The target is a DUF1566 domain-containing protein from Comamonadaceae.

Target sequence: MHITINNPVFNFHTAQPAMASALFASLLRDGEDEPSATEGPTNRPSIGEYWAGQGGIYAGDFQGDDGVPFGLIVAAEQDVGRARWAPDGERELSDWDGLENTKRIRKECPAADLAAKYERDGHSDFYLPARRELNFAGATLHSTFGKDSWYWTSTPYSESYAWAVDFGIGATDCRYRSSEYRVRPFRRFIY

Starting minibinder: SLRQAVRDLYFDEFEKYTKKEMKAKESEPGASVDDLEALENELMKNFNEFIDEQVEKVKEALQ

Co-folded model of the target and the binder:
Amino acid sequence: MHITINNPVFNFHTAQPAMASALFASLLRDGEDEPSATEGPTNRPSIGEYWAGQGGIYAGDFQGDDGVPFGLIVAAEQDVGRARWAPDGERELSDWDGLENTKRIRKECPAADLAAKYERDGHSDFYLPARRELNFAGATLHSTFGKDSWYWTSTPYSESYAWAVDFGIGATDCRYRSSEYRVRPFRRFIY
Amino acid sequence: SLRQAVRDLYFDEFEKYTKKEMKAKESEPGASVDDLEALENELMKNFNEFIDEQVEKVKEALQ
Repeated sequence: MHITINNPVFNFHTAQPAMASALFASLLRDGEDEPSATEGPTNRPSIGEYWAGQGGIYAGDFQGDDGVPFGLIVAAEQDVGRARWAPDGERELSDWDGLENTKRIRKECPAADLAAKYERDGHSDFYLPARRELNFAGATLHSTFGKDSWYWTSTPYSESYAWAVDFGIGATDCRYRSSEYRVRPFRRFIY
Repeated sequence: SLRQAVRDLYFDEFEKYTKKEMKAKESEPGASVDDLEALENELMKNFNEFIDEQVEKVKEALQ
């Protein structure tokens, strides 16, 4: 198993002399704006800010096991309601690809259907986040989540349990599927 | 981790037991969403305490 988790918070060292030298040389040579080829996606805000026209708050760039990054966008509401998970049964779903998970289960999973029905800024491609997506956004947008109950993920744990996150106690754990927990829709900005 | 390995050993039995308890609670007249969450929290707390005890037994055996 290759671990491709990107956690941008750690090892922020600029002690790399070659990189520092290249940056300095660039400033001396040009003194102009950065080339537009290094500009990120059009109008991408800072993490935690609403992305105008994109349906929600920018949580940062996430990538799963396929190594393809995308901008993770989180609905501005703390949740769009509470719902149960899918009925009992084993399911082979992803711990990172909540979009695919949601497509597969929304007809039988009230939490997934609730997320998939959400529309904002002309976008209707929202989904119930997978475990790793919700943990990622929980780290970058922690203050925007409610602290009084669990949030559902689209990742199953077992026949009768699915992964959920409680941002009040800082726990990611399995919860019983018939329990009604909070749903906060996510979507992707594709680069 | 050791704790996760021990938890994995017992999870099927926990799930079987809690499924019965949760379904019985769901069937009670007047049981609320809050009542179900409270039962789930109690069952998980008891399971976590049991797992902690087993982890300590393994650690002691490895000394």

Every structure and binding change described here is a computational prediction, with no measurement behind it.

## Trial 1: Positions 19 and 26

Q: On its first helix, the binder's Lys19 forms salt bridges with target Asp88 and Glu159, and its Glu26 hydrogen-bonds to target Ser178. What happens with Lys19 to Leu and Glu26 to Arg?

A: Predicted affinity falls sharply. Leu19 rests against target Tyr176 but cannot form salt bridges. Arg26 still bonds to Ser178, yet brings a positive charge close to target Arg84. Lost attraction and new repulsion may both contribute. The starting design remains the incumbent, the best so far.

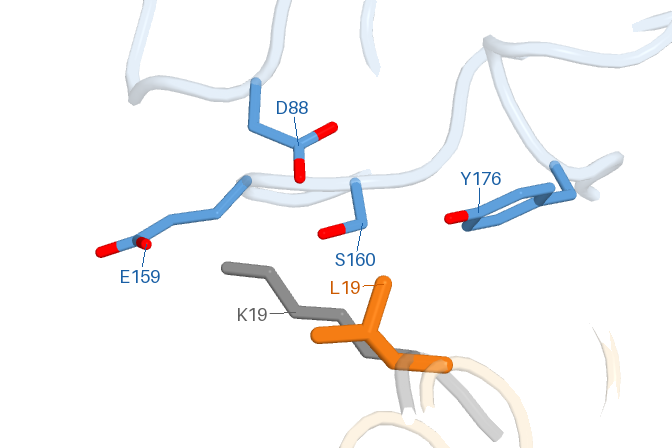
Lys19 to Leu near target Asp88, Glu159, Ser160 and Tyr176, with the old side chain gray, the new one orange and the target's residues blue. The close-ups each come from a single predicted structure, whose polar contacts are dashed; only those that persist from model to model count as bonds in the text.

## Trial 2: Positions 15, 37 and 40

Q: Binder Glu15 hydrogen-bonds to the target's Ser158–Ser160 loop and lies against Tyr161. On the second helix, Glu37 pairs with target Arg82, while Glu40 pairs with Arg175 and hydrogen-bonds to Ser179, Tyr181 and the Tyr176 backbone. How do Glu15 to Arg, Glu37 to Asp and Glu40 to His fare?

A: There is a large fall in predicted affinity, and the binder cannot be placed reliably. Shortening or removing the acids that face the target's arginines is a plausible cause, though no swap is tested alone.

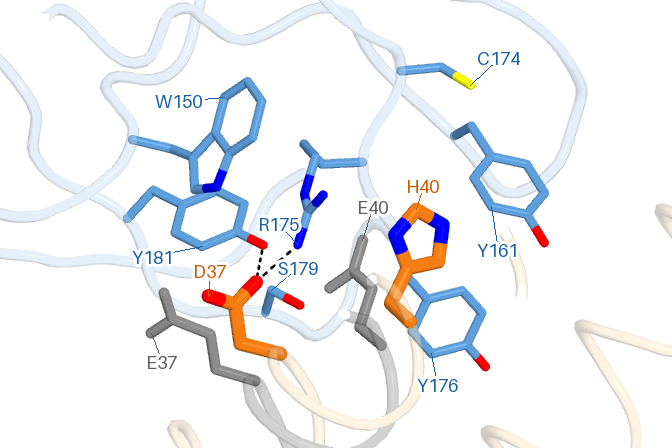
Glu40 to His and Glu37 to Asp, with target Trp150, Arg175, Tyr176 and Tyr181.

## Trial 3: Positions 4, 11 and 40

Q: Binder Gln4 grazes target Tyr157, Phe11 nestles against Tyr157, Tyr161 and Cys174, and Glu40 holds Arg175. What comes of Gln4 to Tyr, Phe11 to Leu and Glu40 to Tyr?

A: Predicted affinity falls steeply, leaving no trustworthy binding arrangement. Leucine offers less surface than phenylalanine, and tyrosine lacks glutamate's charge, so either loss could matter.

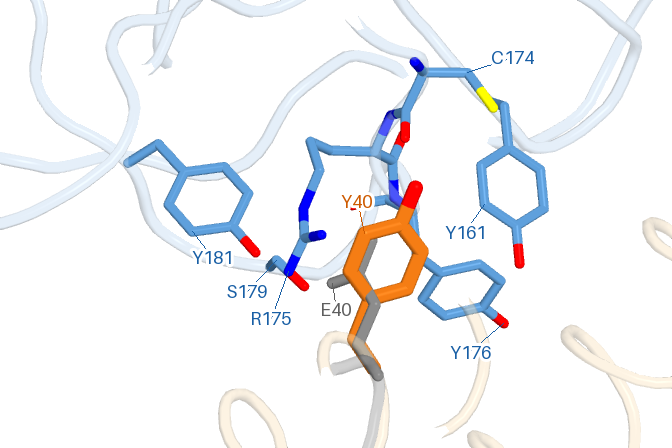
Glu40 to Tyr, overlaid on the incumbent's pose, near target Arg175, Tyr176, Ser179 and Tyr181.

## Trial 4: Positions 22, 23 and 40

Q: Binder Met22 leans on target Tyr176, Lys23 pairs with Asp88, and Glu40 pairs with Arg175. What follows from Met22 to Thr, Lys23 to Tyr and Glu40 to Tyr?

A: Modelled affinity falls a long way, and the binder's position becomes uncertain. The swaps remove charges on both helices and shorten a hydrophobic side chain. Tyr40 is shared with the previous trial, which makes it a suspect without isolating it.

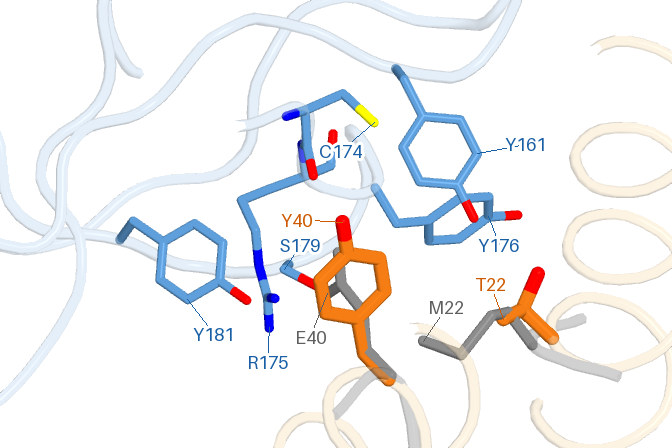
Glu40 to Tyr and Met22 to Thr, overlaid on the incumbent's pose, with target Tyr161, Arg175 and Tyr176.

## Trial 5: Positions 7 and 26

Q: Binder Arg7 makes a salt bridge with target Asp173, and Glu26 bonds to Ser178. Where do Arg7 to Phe and Glu26 to Asp lead?

A: They lead to a large fall in predicted affinity. The binder shifts, setting Phe7 against target Tyr157 and Cys174 and pairing Asp26 with Arg84. These contacts look reasonable and do not explain the result, although they may be worth less than the ones they replace.

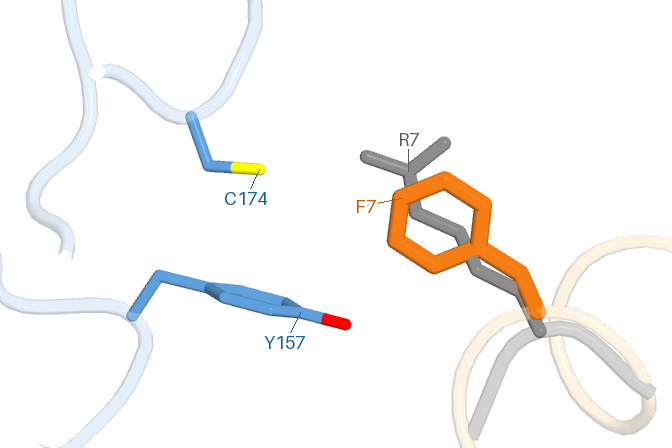
Arg7 to Phe beside target Tyr157 and Cys174, with the old binder overlaid on the new pose.

## Trial 6: Positions 18, 44 and 48

Q: Binder Thr18 brushes target Tyr161, Met44 only skims Tyr161, Asp173 and Cys174, and Asn48 has no lasting contact. What is the effect of Thr18 to Ser, Met44 to Phe and Asn48 to Asp?

A: Predicted affinity rises. Ser18 hydrogen-bonds to target Tyr161, Phe44 settles against Tyr161 and Cys174, and Asp48 still has no regular partner. Firmer contact around Tyr161 probably helps, though the credit cannot be divided. All three swaps carry forward into the new incumbent.

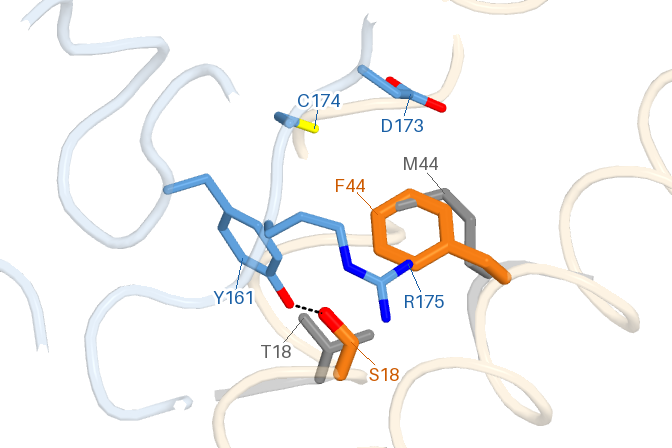
Met44 to Phe and Thr18 to Ser, with target Tyr161, Asp173, Cys174 and Arg175.

## Trial 7: Positions 19, 37 and 41

Q: In this incumbent, Lys19 pairs with target Glu159 and bonds to Ser160. Binder Glu37 reaches target Arg82, Ser149 and Tyr181, and Asn41 hydrogen-bonds to Arg175. What about Lys19 to Leu, Glu37 to Asp and Asn41 to Leu?

A: Predicted affinity falls heavily, and no dependable complex emerges. Leucine side chains cannot make hydrogen bonds, and aspartate is a carbon shorter than glutamate, so polar contacts may suffer on both helices.

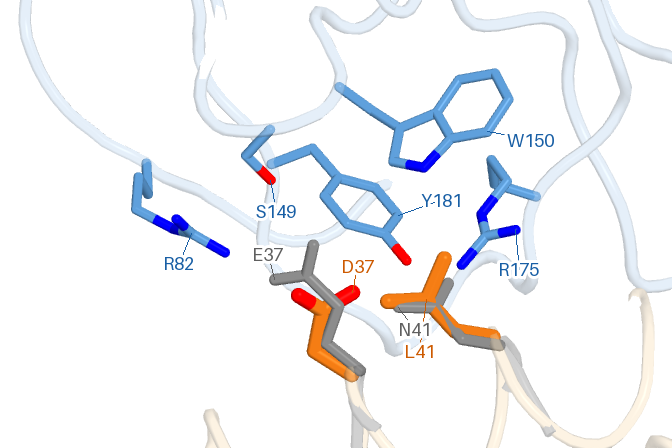
Glu37 to Asp and Asn41 to Leu, overlaid on the incumbent's pose, near target Arg82, Ser149, Arg175 and Tyr181.

## Trial 8: Positions 26 and 37

Q: Binder Glu26 now hydrogen-bonds to target Tyr176 and Ser178, while Glu37 pairs with Arg82. How does the design respond to Glu26 to Met and Glu37 to Asn?

A: Its predicted affinity falls sharply, and where it sits is unclear. Methionine is a poor hydrogen-bond partner, and asparagine is neutral and shorter than glutamate. Position 37 may need both charge and reach, since the trials with aspartate also lose ground.

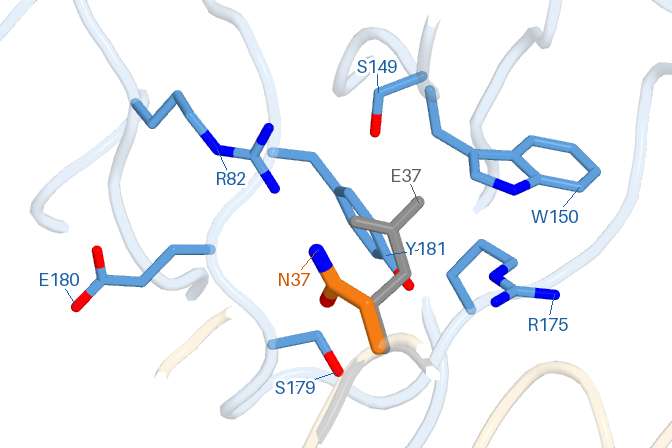
Glu37 to Asn, overlaid on the incumbent's pose, with target Arg82, Ser149 and Tyr181.

## Trial 9: Positions 11 and 40

Q: Binder Phe11 lies against target Tyr157, Tyr161 and Cys174, and Glu40 ties into Arg175 and its neighbors. What do Phe11 to Trp and Glu40 to Val do?

A: Computed affinity falls far below the incumbent's, with no convincing placement. Tryptophan may be too bulky here. Valine, like histidine and tyrosine before it, cannot supply the negative charge that Arg175 appears to favor.

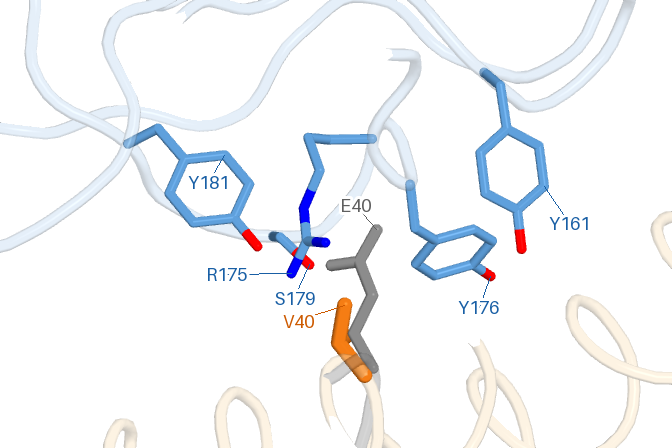
Glu40 to Val, overlaid on the incumbent's pose, near target Arg175, Tyr176, Ser179 and Tyr181.

## Trial 10: Positions 19, 26 and 44

Q: Binder Lys19 engages target Glu159 and Ser160, Glu26 bonds to Tyr176 and Ser178, and Phe44 covers Tyr161 and Cys174. What results from Lys19 to Phe, Glu26 to Asn and Phe44 to Leu?

A: A steep fall in predicted affinity results, and the binding mode is unresolved. Phenylalanine cannot pair with Glu159, and the other swaps both shrink contacting side chains. Any of these could be responsible.

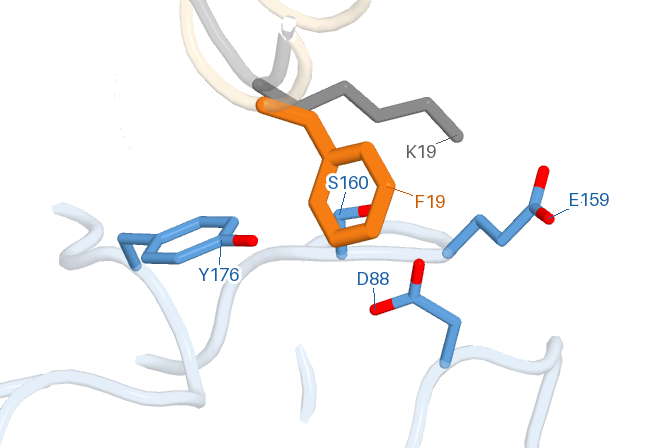
Lys19 to Phe, overlaid on the incumbent's pose, with target Asp88, Glu159, Ser160 and Tyr176.

## Trial 11: Positions 15 and 44

Q: Binder Glu15 hydrogen-bonds to target Ser158 and the Ser160 backbone, and both it and Phe44 touch Tyr161. How do Glu15 to Met and Phe44 to Gln turn out?

A: Predicted affinity holds about level. In a shifted pose, Met15 tucks against target Tyr157, Tyr161 and Cys174, while Gln44 only brushes Asp173 and Arg175. Binder Asp12 gains a hydrogen bond to Tyr157, and Ser18 loses its bond to Tyr161. Hydrophobic contact from position 15 may offset what is given up. The incumbent stays.

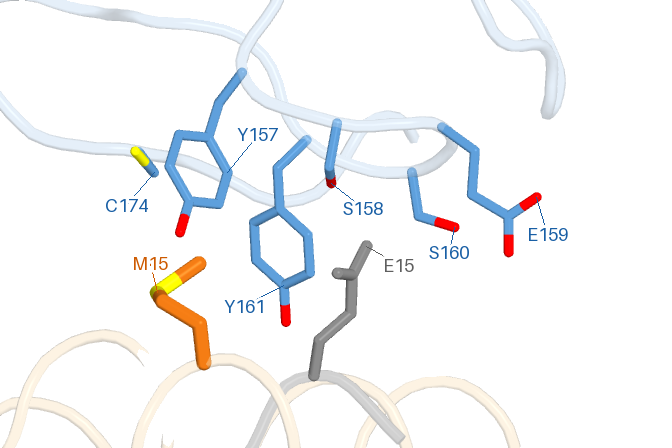
Glu15 to Met among target Tyr157, Ser158, Tyr161 and Cys174.

## Trial 12: Positions 11 and 15

Q: Binder Phe11 sits on the target's Tyr157, Tyr161 and Cys174 patch, and Glu15 bonds to the adjoining loop. What happens after Phe11 to Asp and Glu15 to Gln?

A: Predicted affinity falls by a wide margin. The binder moves, and both new residues hydrogen-bond to target Tyr161, with Gln15 also reaching Ser160. However, position 11 leaves Tyr157 and Cys174, and binder Arg7 loses its salt bridge to Asp173. The new bonds probably cannot repay those losses.

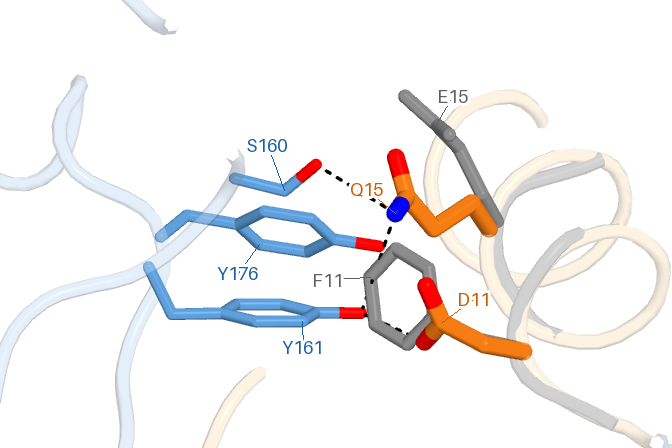
Glu15 to Gln and Phe11 to Asp near target Ser160, Tyr161 and Tyr176, with the old binder overlaid on the new pose.

## Trial 13: Positions 15, 19 and 26

Q: Binder Glu15 and Lys19 hold the target's Ser158–Ser160 loop, and Glu26 bonds to Tyr176 and Ser178. What is the outcome of Glu15 to Gln, Lys19 to Arg and Glu26 to Asn?

A: Expected affinity falls greatly, and the model finds no reliable fit. Arginine preserves the charge at 19, so its different shape or the other swaps may be to blame. Gln15 and Asn26 each appear in an earlier setback, but the cause remains open.

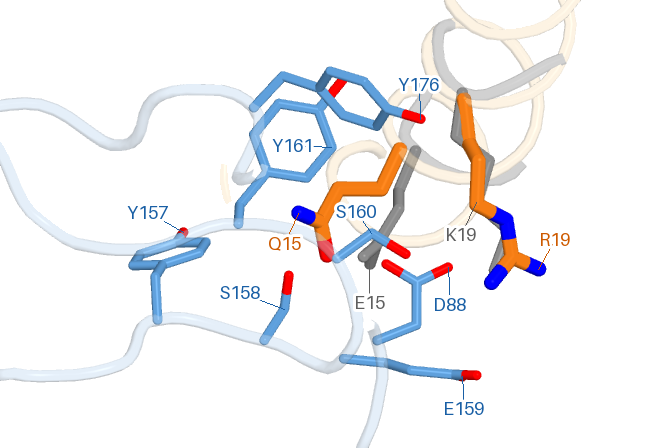
Lys19 to Arg and Glu15 to Gln, overlaid on the incumbent's pose, with target Asp88, Ser158, Glu159 and Ser160.

## Trial 14: Positions 15 and 41

Q: Binder Glu15 contacts target Ser158, Ser160 and Tyr161, and Asn41 hydrogen-bonds to Arg175. What do Glu15 to Tyr and Asn41 to Asp bring?

A: They bring a rise in predicted affinity. Tyr15 lies against target Tyr157 and Tyr161 while keeping a hydrogen bond to Ser158, and Asp41 forms a salt bridge with Arg175. As the pose shifts, binder Lys19 meets Tyr161 and Lys23 reaches Ser160 and Tyr176, although Ser18, Lys19 and Glu37 each give up a hydrogen bond. Aromatic packing and the added charge pairing may both help. Both swaps join the incumbent.

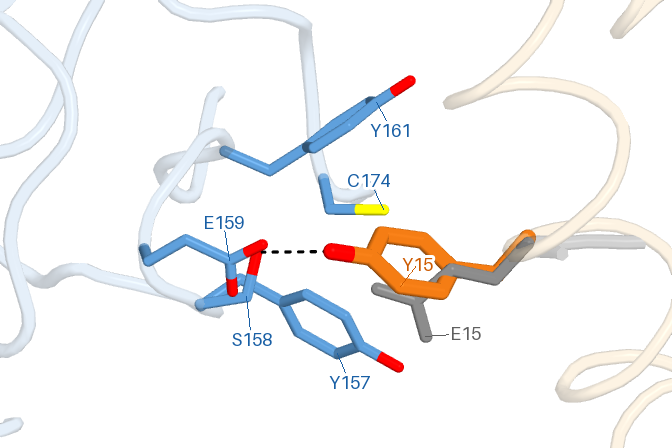
Glu15 to Tyr beside target Tyr157, Ser158 and Tyr161, with the old binder overlaid on the new pose.

## Trial 15: Positions 10, 13 and 44

Q: Binder Tyr10 and Glu13 make no persistent target contact, and Phe44 now rests on target Asp173. How do Tyr10 to Val, Glu13 to Asp and Phe44 to Trp compare?

A: Predicted affinity falls sharply, with no credible docked position. The contacts offer little explanation. Tryptophan might crowd the interface, or valine and aspartate, both poor helix formers, might unsettle the first helix.

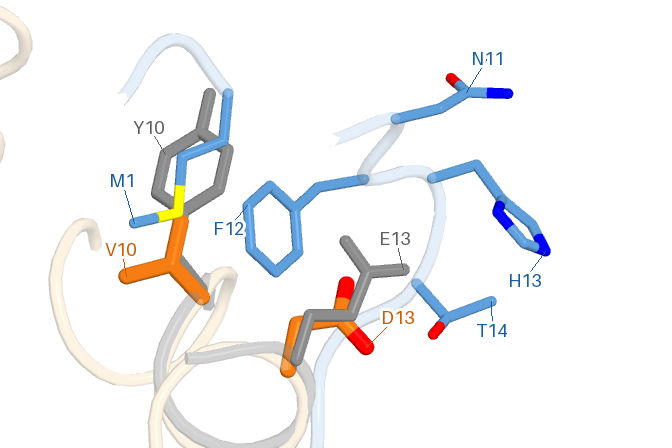
Glu13 to Asp and Tyr10 to Val, overlaid on the incumbent's pose, with target Met1, Asn11, Phe12, His13 and Thr14.

## What the target wants

The best design comes from trial 14. It carries Glu15 to Tyr, Thr18 to Ser, Asn41 to Asp, Met44 to Phe and Asn48 to Asp, with higher predicted affinity than the start and a confidently modelled interface.

Final sequence: SLRQAVRDLYFDEFYKYSKKEMKAKESEPGASVDDLEALEDELFKNFDEFIDEQVEKVKEALQ

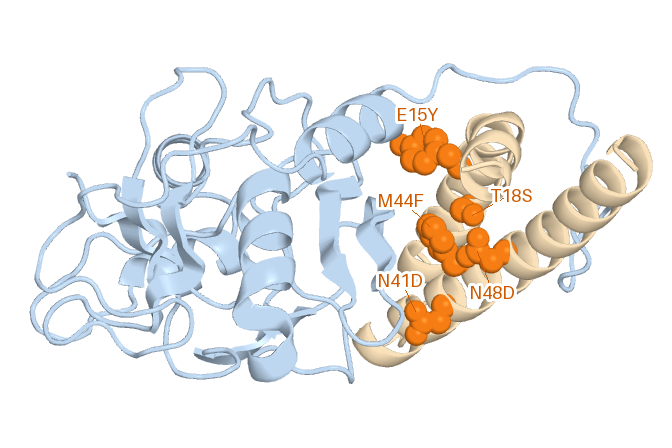
The final complex, with the target pale blue, the binder pale orange and the side chains that differ from the start as orange spheres.

The predictions favor acids on the binder's second helix: Glu37 facing target Arg82, and Glu40 and Asp41 facing Arg175. On the first helix, they favor keeping Arg7, Lys19 and Lys23 opposite target Asp173, Glu159 and Asp88, respectively, and Glu26 beside Tyr176 and Arg177.

Among these charges, the favored design places binder Phe11 on target Cys174, Tyr15 on Tyr157 and Tyr161, Met22 on Tyr176, and Val33 on Glu180. Position 15 appears to accept hydrophobic or aromatic side chains, whereas arginine and glutamine occur only in losing designs. Phenylalanine at 44 is part of a gain, though glutamine is tolerated alongside Met15.

The predictions argue against trading salt bridges for hydrophobic contacts, shortening Glu37, or replacing Phe11, Lys19, Glu26 or Glu40, even with the similar residues tried. Because every trial combines swaps, these preferences are inferences from recurring patterns.